Binding a bacterial GNAT family N-acetyltransferase

The binder covers a mixed surface on this bacterial GNAT family N-acetyltransferase, where a helix rich in charged side chains lies beside strands bearing acidic and hydrophobic ones. All structures and outcomes here come from a model's predictions, and none has been measured experimentally.

Target sequence: MDLTIRPFRNQDAEAISLLYRVSVEQLGSRYYAPAQITAWASLTPEPQRLVEQMRDGRLRLLAVDGGDRVLGFADLEYGGDGSGHLDYFYIHPDAAKCGVGRALCAAIEQAANNAGLSLIDAEASEAAKAFFIRQGYQERQRRDLMLGDVPIHNYAMRKTLI

Starting binder sequence: SEKERLIRKFVALVEAADISDEEREALIKVTRAMDEPQLKRLAVKHANRLKQSGGEETPPEVAVKLLRYVLERQLDDEAYSAN

The two are predicted to dock like this:
């Protein structure tokens, strides 16, 4: 199976907006209650918001197949102090067992190393926590949050870079 | 403290913005709730966007746009959501 990691283009915005929602609804539902999934899915970024975000200097990478179908995407933000932060890291449900997450994570880490970053932070859902541990991230703490009146949690994760 | 300095900076930018009193209060509340890593990233994003605007956006306008997005996202970062 051909898998390519490439930069975001504005025409990808609709596909990754949909991918975000589908991933939350189909994969998140295995770990979170329906009300939590509804609240989380309500945060789906609109395509125009995804385009506008690129002005803030973030890196956005896509994983695509041989037909340029989007299989996943990830965003790296910069802290200005040598820290990096994964803002988005989402894999299409149909591609979950195809090595897409590993490829995106490796590409993000390569970009972070090239930029001289010393660490990458992320906030992993229950669905992603084990994956990030396998990529060498360490769990720092459980984070208990409120989306409106809906409680939900994730985990602060960190990978120190060499 | 760097956190306090960044909070004061973004509160001042929100106070200078041409927005309703209700929105101003909400964005100031969001700013004060952010931790230091979030504020540092906000500062980087603010500088980058302001530079790319070529003078079309003012510092208060850029701050408001970024903080509106922070307010909308209670779960700031969703990582990998499968296996």
């Amino acid at each position: 199976m051909d898998l390519t990691i490439r930069p975001f283009r504005n025409q990808d915005a609709e596909a990754i907006s949909l991918l975000y929602r589908v991933s939350v609804e189909q994969l998140g539902s295995r770990y979170y209650a329906p009300a939590q999934i509804t609240a989380w899915a309500s945060l789906t970024p609109e395509p125009q918001r995804l385009v506008e975000q690129m002005r803030d200097g973030r890196l956005r990478l896509l994983a695509v197949d041989g037909g340029d179908r989007v299989l996943g995407f990830a965003d790296l933000e910069y802290g200005g102090d040598g820290s990096g932060h994964l803002d988005y890291f989402y894999i299409h449900p149909d591609a979950a067992k195809c090595g897409v997450g590993r490829a995106l994570c490796a590409a993000i880490e390569q970009a972070a190393n090239n930029a001289g970053l010393s660490l990458i932070d992320a906030e992993a859902s229950e669905a992603a926590k084990a994956f990030f541990i396998r990529q060498g991230y360490q769990e720092r703490q459980r984070r208990d949050l409120m989306l409106g009146d809906v409680p939900i949690h994730n985990y602060a994760m960190r990978k120190t870079l060499i | 403290s760097e956190k306090e300095r960044l909070i004061r900076k973004f509160v001042a930018l929100v106070e200078a913005a041409d927005i309703s009193d209700e929105e101003r209060e909400a964005l100031i509340k969001v700013t004060r709730a952010m931790d230091e890593p979030q504020l540092k990233r906000l500062a980087v994003k603010h500088a980058n966007r302001l530079k790319q605007s070529g003078g079309e956006e003012t510092p208060p306008e850029v701050a408001v746009k970024l903080l509106r997005y922070v307010l909308e996202r209670q779960l700031d970062d969703e990582a990998y959501s499968a296996n």

The 83-residue minibinder initially meets the target mainly through its third helix, with help from its fourth helix, the loop between them and the C-terminal tail. Every replacement is in the binder, and each candidate is built on and compared with the baseline, the best design so far.

1. What follows from p.Arg41Asn and p.Lys45Glu in helix 3, p.Arg73Met in helix 4 and p.Leu75Asn in the tail? The candidate is far inferior by the score, and the model cannot place it reliably. Binder Arg41 and Lys45 both form salt bridges with target Glu77, so removing one positive charge and reversing the other plausibly spoils that pairing. The change also removes Leu75, which rests on target Leu145, and Arg73, which only grazes the surface.

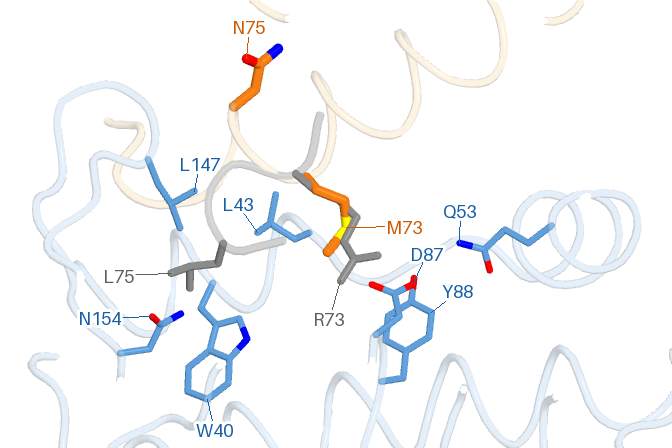
Replacements p.Leu75Asn and p.Arg73Met are overlaid on the earlier pose near target Leu43, Tyr88 and Leu147, with old side chains gray, new ones orange and target residues blue. Here and below, any dashes link polar atoms that lie close in one sampled model; the discussion ignores those that don't recur across predictions.

2. How does the binder fare with p.Glu57Leu in the connecting loop, p.Glu72Phe in helix 4, and p.Ala82Pro and p.Asn83Asp in the tail? It is much less likely to bind, by the model, and has no dependable pose. Binder Glu57 and Glu72 pair with target Arg55 and Arg49, respectively, which hydrophobic side chains cannot do. Those losses seem likelier causes than the tail positions, which make little contact.

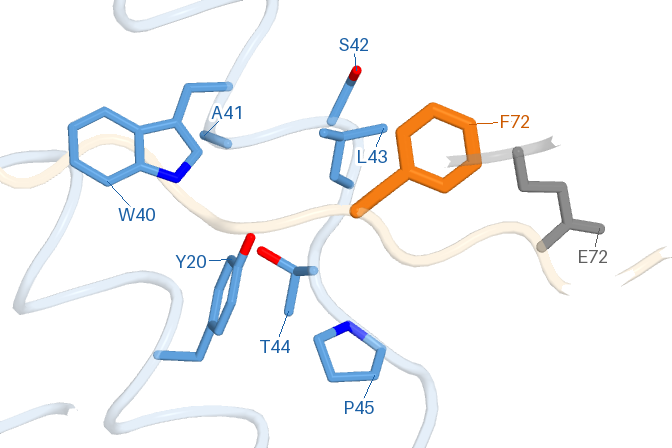
Replacement p.Glu72Phe is overlaid on the earlier pose near target Tyr20, Trp40 and Leu43.

3. What happens with p.Lys40His in helix 3 and p.Leu75Val, p.Asp76Glu and p.Tyr80Gln in the tail? The modelled interaction gets much weaker, leaving the binder's position uncertain. Histidine, shorter and mostly neutral, is probably a poor substitute in the salt bridge from Lys40 to target Asp81, and valine has less reach toward target Leu145. Binder Asp76 and Tyr80 have only glancing contacts to lose.

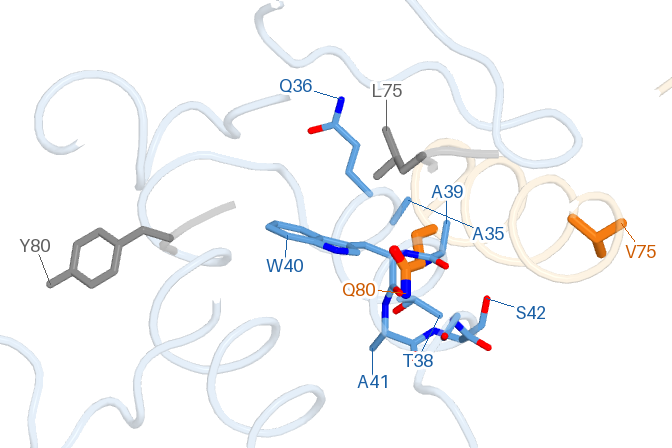
Replacements p.Tyr80Gln and p.Leu75Val are overlaid on the earlier pose near target Ala39, Trp40 and Leu43.

4. What does p.Arg49Trp do in helix 3? This candidate is superior by the score and becomes the baseline. The binder's arginine lies against target Arg55, bringing positive charges together. Tryptophan instead packs against target Glu52, Arg55 and Asp56, and its backbone hydrogen-bonds to that of Arg55. Relief of repulsion and a broader contact surface probably both contribute.

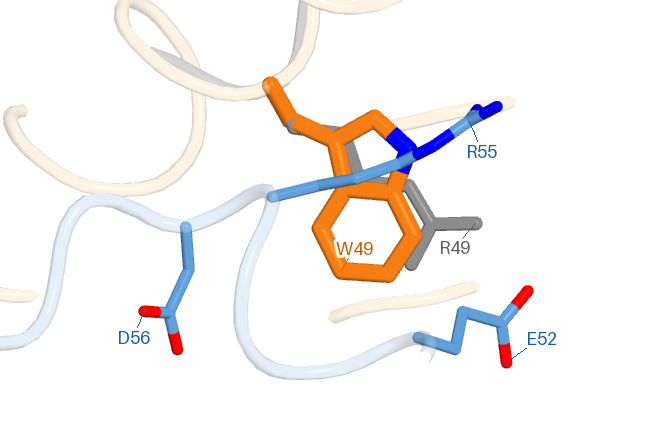
Replacement p.Arg49Trp is shown with target Glu52, Arg55 and Asp56.

5. How does p.Gln52Ser, a turn further along helix 3, compare? The score is essentially unchanged, so the baseline stays. Glutamine rests against target Arg55, whereas the smaller serine hydrogen-bonds to it, apparently an even trade.

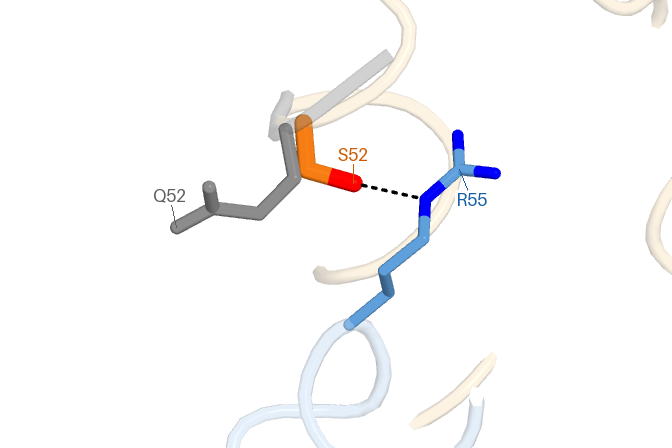
Replacement p.Gln52Ser is shown with target Arg55.

6. What comes of p.Pro37Gly and p.Gln52Asp in helix 3, with p.Glu78Gly and p.Tyr80Phe in the tail? The modelled interaction gets stronger, and all four are carried forward. Binder Asp52 adds a salt bridge to target Arg55. Where Tyr80 packs only on target Trp40, Phe80 nestles among target Val24, Gly28, Tyr32, Trp40, Tyr90 and Ser125, with a backbone hydrogen bond to Phe89. Position 37 makes no lasting contact and position 78 only faint ones, though glycine there may let the tail bend into place. No single replacement can take the credit.

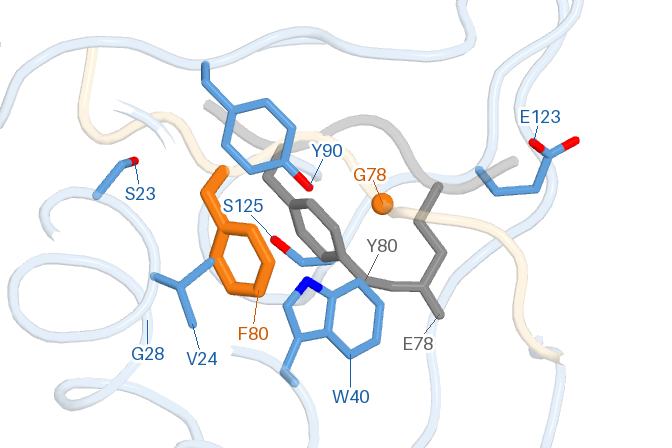
Replacements p.Tyr80Phe and p.Glu78Gly are shown with target Val24, Trp40, Tyr90 and Glu123.

7. What is the effect of p.Val44Arg, p.Lys45Ile and p.Asn48Ser in helix 3, plus p.Tyr69Phe in helix 4? By the model, binding becomes far less likely, and no convincing pose emerges. Arginine may crowd the spot where Val44 meets target Gly79, and isoleucine cannot pair with target Glu77. Serine may fall short of the backbone of target Asp56, which Asn48 hydrogen-bonds to, while phenylalanine lacks the hydroxyl that Tyr69 offers target Glu52. Any of these could matter.

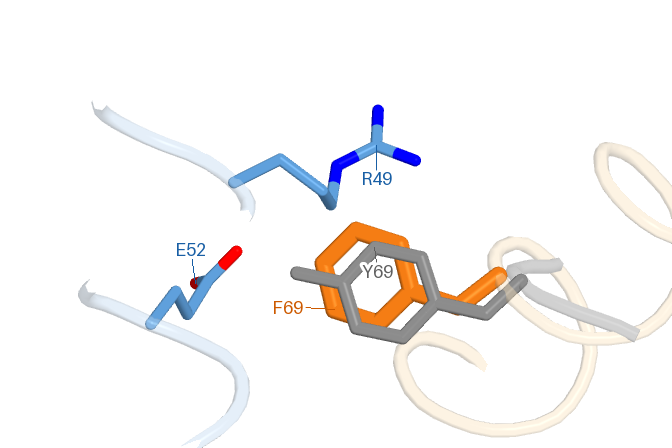
Replacement p.Tyr69Phe is overlaid on the earlier pose near target Arg49 and Glu52.

8. Where does p.Asn83Asp, at the tail's tip, leave the design? It is level with the baseline by the score and is not kept. Both residues lie against target Phe131 and make a backbone hydrogen bond with target Arg134, contacts that need no particular charge. Binder Asp77 also stops crowding the like-charged target Asp87, without evident benefit.

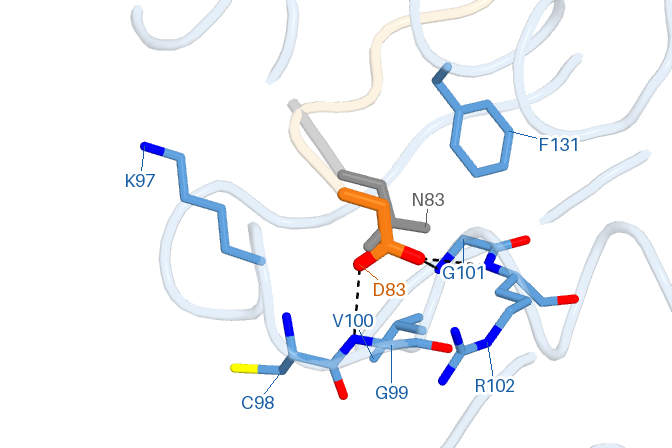
Replacement p.Asn83Asp is shown with target Lys97, Arg102 and Phe131.

9. How do p.Glu57Tyr in the connecting loop, p.Arg73Glu in helix 4, and p.Gln74Leu and p.Asp76Ser in the tail work together? The result is inferior by the score. Binder Tyr57 gives up the salt bridge to target Arg55, and Ser76 the one to target Arg143. Glu73 pairs with target Arg49 but abandons Arg73's salt bridge to target Asp87 and its packing on Tyr88. Position 74 loses a faint contact, and binder Trp49 its backbone bond. The new pairing apparently cannot offset these losses.

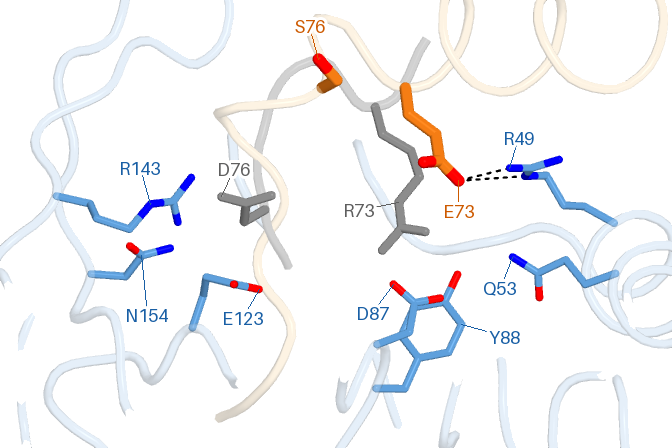
Replacements p.Arg73Glu and p.Asp76Ser are shown with target Arg49, Asp87, Tyr88 and Arg143.

10. What results from p.Lys40Gly in helix 3, p.Glu57His in the connecting loop, and p.Leu75Glu and p.Ala79Asn in the tail? The predicted interaction is much weaker, with no trustworthy placement. Binder Lys40 and Glu57 no longer supply charges for target Asp81 and Arg55. Polar side chains also take over where Leu75 meets target Leu147 and Ala79 meets target Phe89 and Phe132, probably a poor match for these hydrophobic partners.

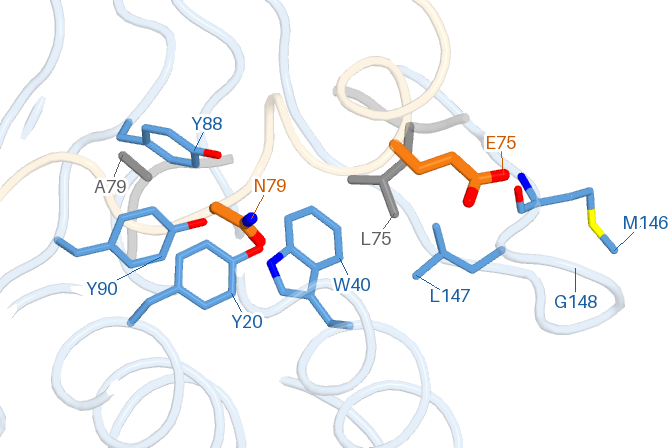
Replacements p.Ala79Asn and p.Leu75Glu are overlaid on the earlier pose near target Trp40, Tyr90 and Leu147.

11. Does p.Ser81Val in the tail alter the prediction? The modelled interaction holds steady, and serine stays. Serine only brushes target Leu27, Phe89, Ile91 and Ala128, while valine packs against target Phe89 and Phe131. The contacts do not explain why this hydrophobic match brings no gain.

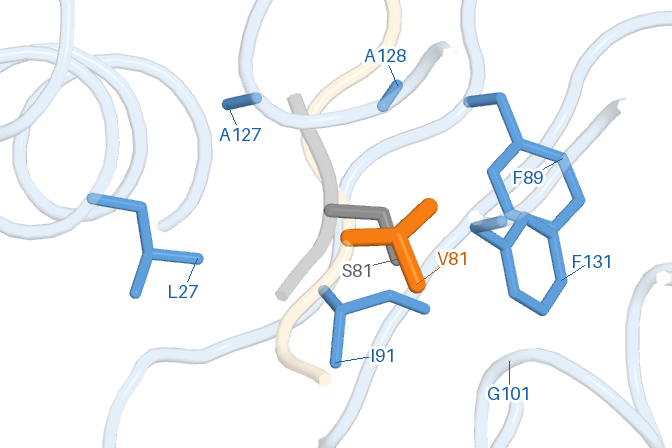
Replacement p.Ser81Val is shown with target Leu27, Phe89, Ile91 and Phe131.

12. What about p.Glu57Lys in the connecting loop, p.Arg73Ser in helix 4, and p.Gln74Glu and p.Phe80Leu in the tail? By the score, this candidate is far inferior. Binder Lys57 loses touch with the like-charged target Arg55, and Ser73 lets go of target Asp87 and Tyr88. Leu80 keeps target Val24, Trp40 and Tyr90 but no longer reaches Gly28, Tyr32 or Ser125, and position 74 remains marginal. Together these losses seem to outweigh a new salt bridge from binder Lys65 to target Glu52.

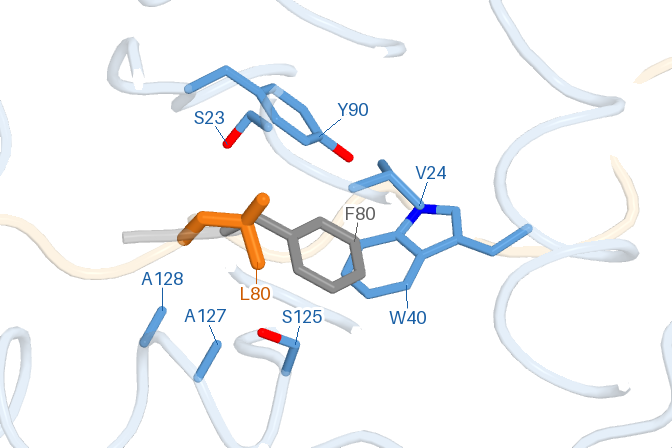
Replacement p.Phe80Leu is shown with target Val24, Trp40, Tyr90 and Ser125.

13. How does the tail respond to p.Ser81Leu? The candidate is about as likely to bind as the baseline, by the model, and is not adopted. Leucine turns serine's light touches into packing against target Phe89, Ile91 and Ala128, and reaches Phe131 too. As with valine, filling this space seems optional.

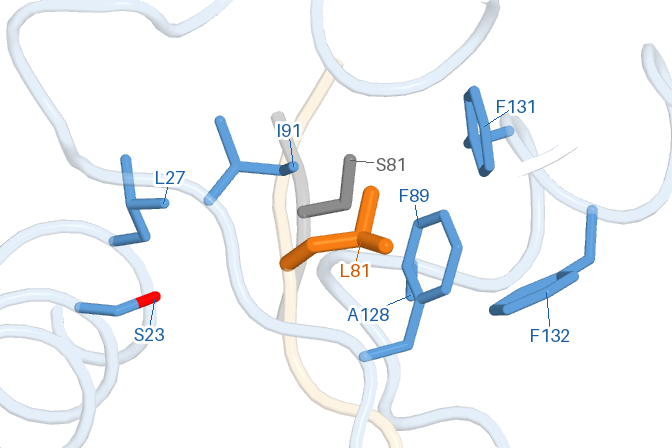
Replacement p.Ser81Leu is shown with target Phe89, Ile91, Ala128 and Phe131.

14. What do p.Val44Thr, p.Lys45Arg and p.Asp52Tyr in helix 3 do alongside p.Asp76Leu in the tail? The modelled interaction gets weaker, and the pose moves. Binder Thr44 only skims target Gly79, while Arg45 keeps the salt bridge to target Glu77 and adds one to Asp87. Tyr52 leaves target Arg55 for Gly57, and Leu76 trades target Arg143 for Trp40, Leu43 and Leu147. Binder Arg41 switches from target Glu77 to Glu123, and Lys40 loses target Asp81. The rearrangement of helix 3 may be what costs most.

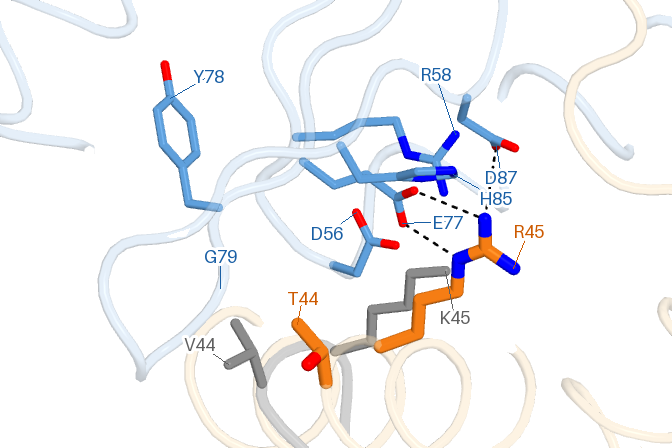
Replacements p.Lys45Arg and p.Val44Thr are shown with target Arg58, Glu77, Gly79 and Asp87.

15. What does p.Ser81His bring to the tail? The score shows no real difference, so the baseline stands. Histidine exchanges serine's faint contacts for similarly faint ones along target Asp87 to Tyr90. Binder Asp76 gains packing on target Leu43 and binder Asp77 eases away from target Asp87, suggesting an adaptable tail.

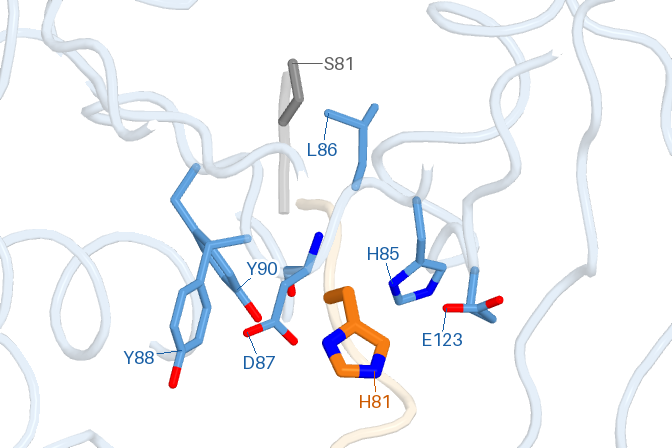
Replacement p.Ser81His is shown with target Asp87, Tyr88 and Tyr90, the earlier binder overlaid on the new pose.

16. How does p.Asp77Glu in the tail turn out? Predicted binding is much the same, and aspartate remains. The binder's Asp77 sits close to the like-charged target Asp87, whereas glutamate only grazes target Asp87 and Glu123. Binder Ala82 gains packing on target Phe89 and Trp49 loses its backbone bond, so small effects may cancel.

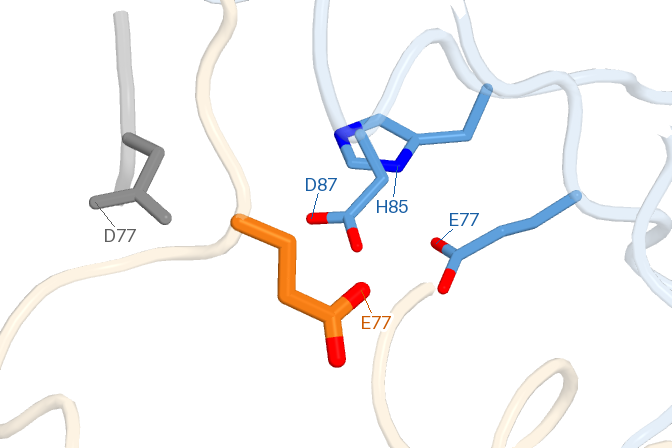
Replacement p.Asp77Glu is shown with target Glu77, His85 and Asp87, the earlier binder overlaid on the new pose.

17. What is the outcome of p.Trp49Phe in helix 3 with p.Asp76Leu, p.Ala79Gly and p.Ala82Glu in the tail? The candidate is comparable by the score and is not carried forward. Binder Phe49 preserves the packing on target Glu52, Arg55 and Asp56, suggesting that either aromatic serves. Leu76 again swaps its salt bridge for hydrophobic packing, and position 82 stays peripheral. Gly79 loses alanine's packing on target Phe89 and Phe132 and its backbone bonds to Glu123 and Ser125. New contacts, including binder Lys65 with target Glu52, may compensate.

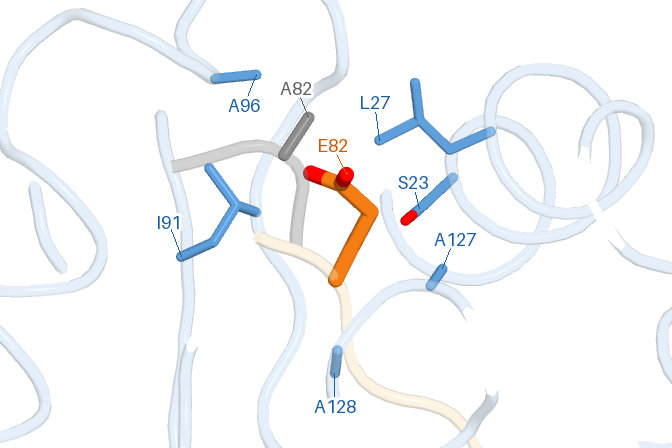
Replacement p.Ala82Glu is shown with target Ile91, Ala96 and Ala127, the earlier binder overlaid on the new pose.

18. What happens when p.Phe80Tyr restores the tail's original residue? The modelled interaction is about as strong as before, and phenylalanine is retained. Tyrosine only brushes target Trp40, Tyr90 and their neighbors, where phenylalanine packs extensively. The contacts do not account for the tie, which cautions against crediting Phe80 for the gain in candidate 6.

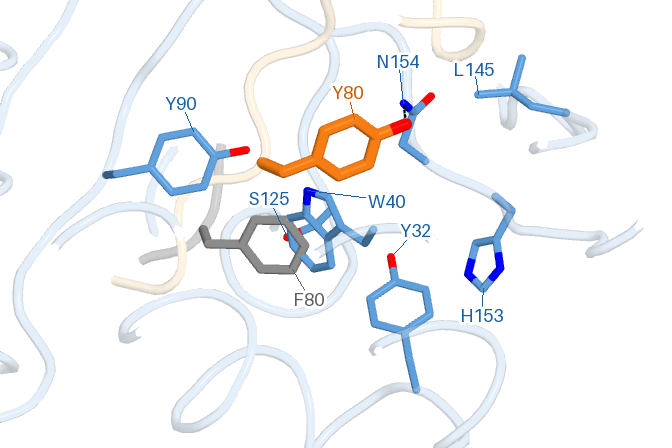
Replacement p.Phe80Tyr is shown with target Tyr32, Trp40, Tyr90 and Ser125.

The best design overall is candidate 6, carrying p.Pro37Gly, p.Arg49Trp, p.Gln52Asp, p.Glu78Gly and p.Tyr80Phe. It is far superior to the start by the score, and its interface is predicted with confidence.

Final binder sequence: SEKERLIRKFVALVEAADISDEEREALIKVTRAMDEGQLKRLAVKHANWLKDSGGEETPPEVAVKLLRYVLERQLDDGAFSAN

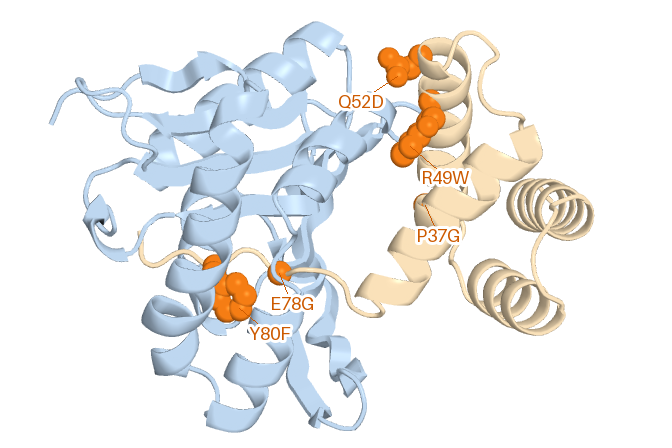
The final complex shows the target in pale blue, the binder in pale orange and side chains that differ from the start as orange spheres.

Against this target, the predictions favor matched charges along helices 3 and 4. Binder positions 40, 41 and 45 offer positive side chains to target Asp81 and Glu77, and Arg73 pairs with target Asp87. Acidic binder residues at 52 and 57 face target Arg55, and one at 72 faces target Arg49. Binder Val44 supplies compact packing, while Asn48 and Tyr69 supply hydrogen bonds. Most of this evidence comes from grouped replacements, so individual contributions remain uncertain. The clearest single lesson is at binder position 49, where an aromatic side chain is preferred to arginine beside target Arg55.

In the tail, the predictions favor keeping Leu75 against target Leu147, a small residue at 79 and an aromatic at 80, with latitude at 77, 81 and 83. They argue against stripping or reversing the paired charges on the helices and connecting loop, and against assuming that extra hydrophobic contact will by itself strengthen the modelled interaction.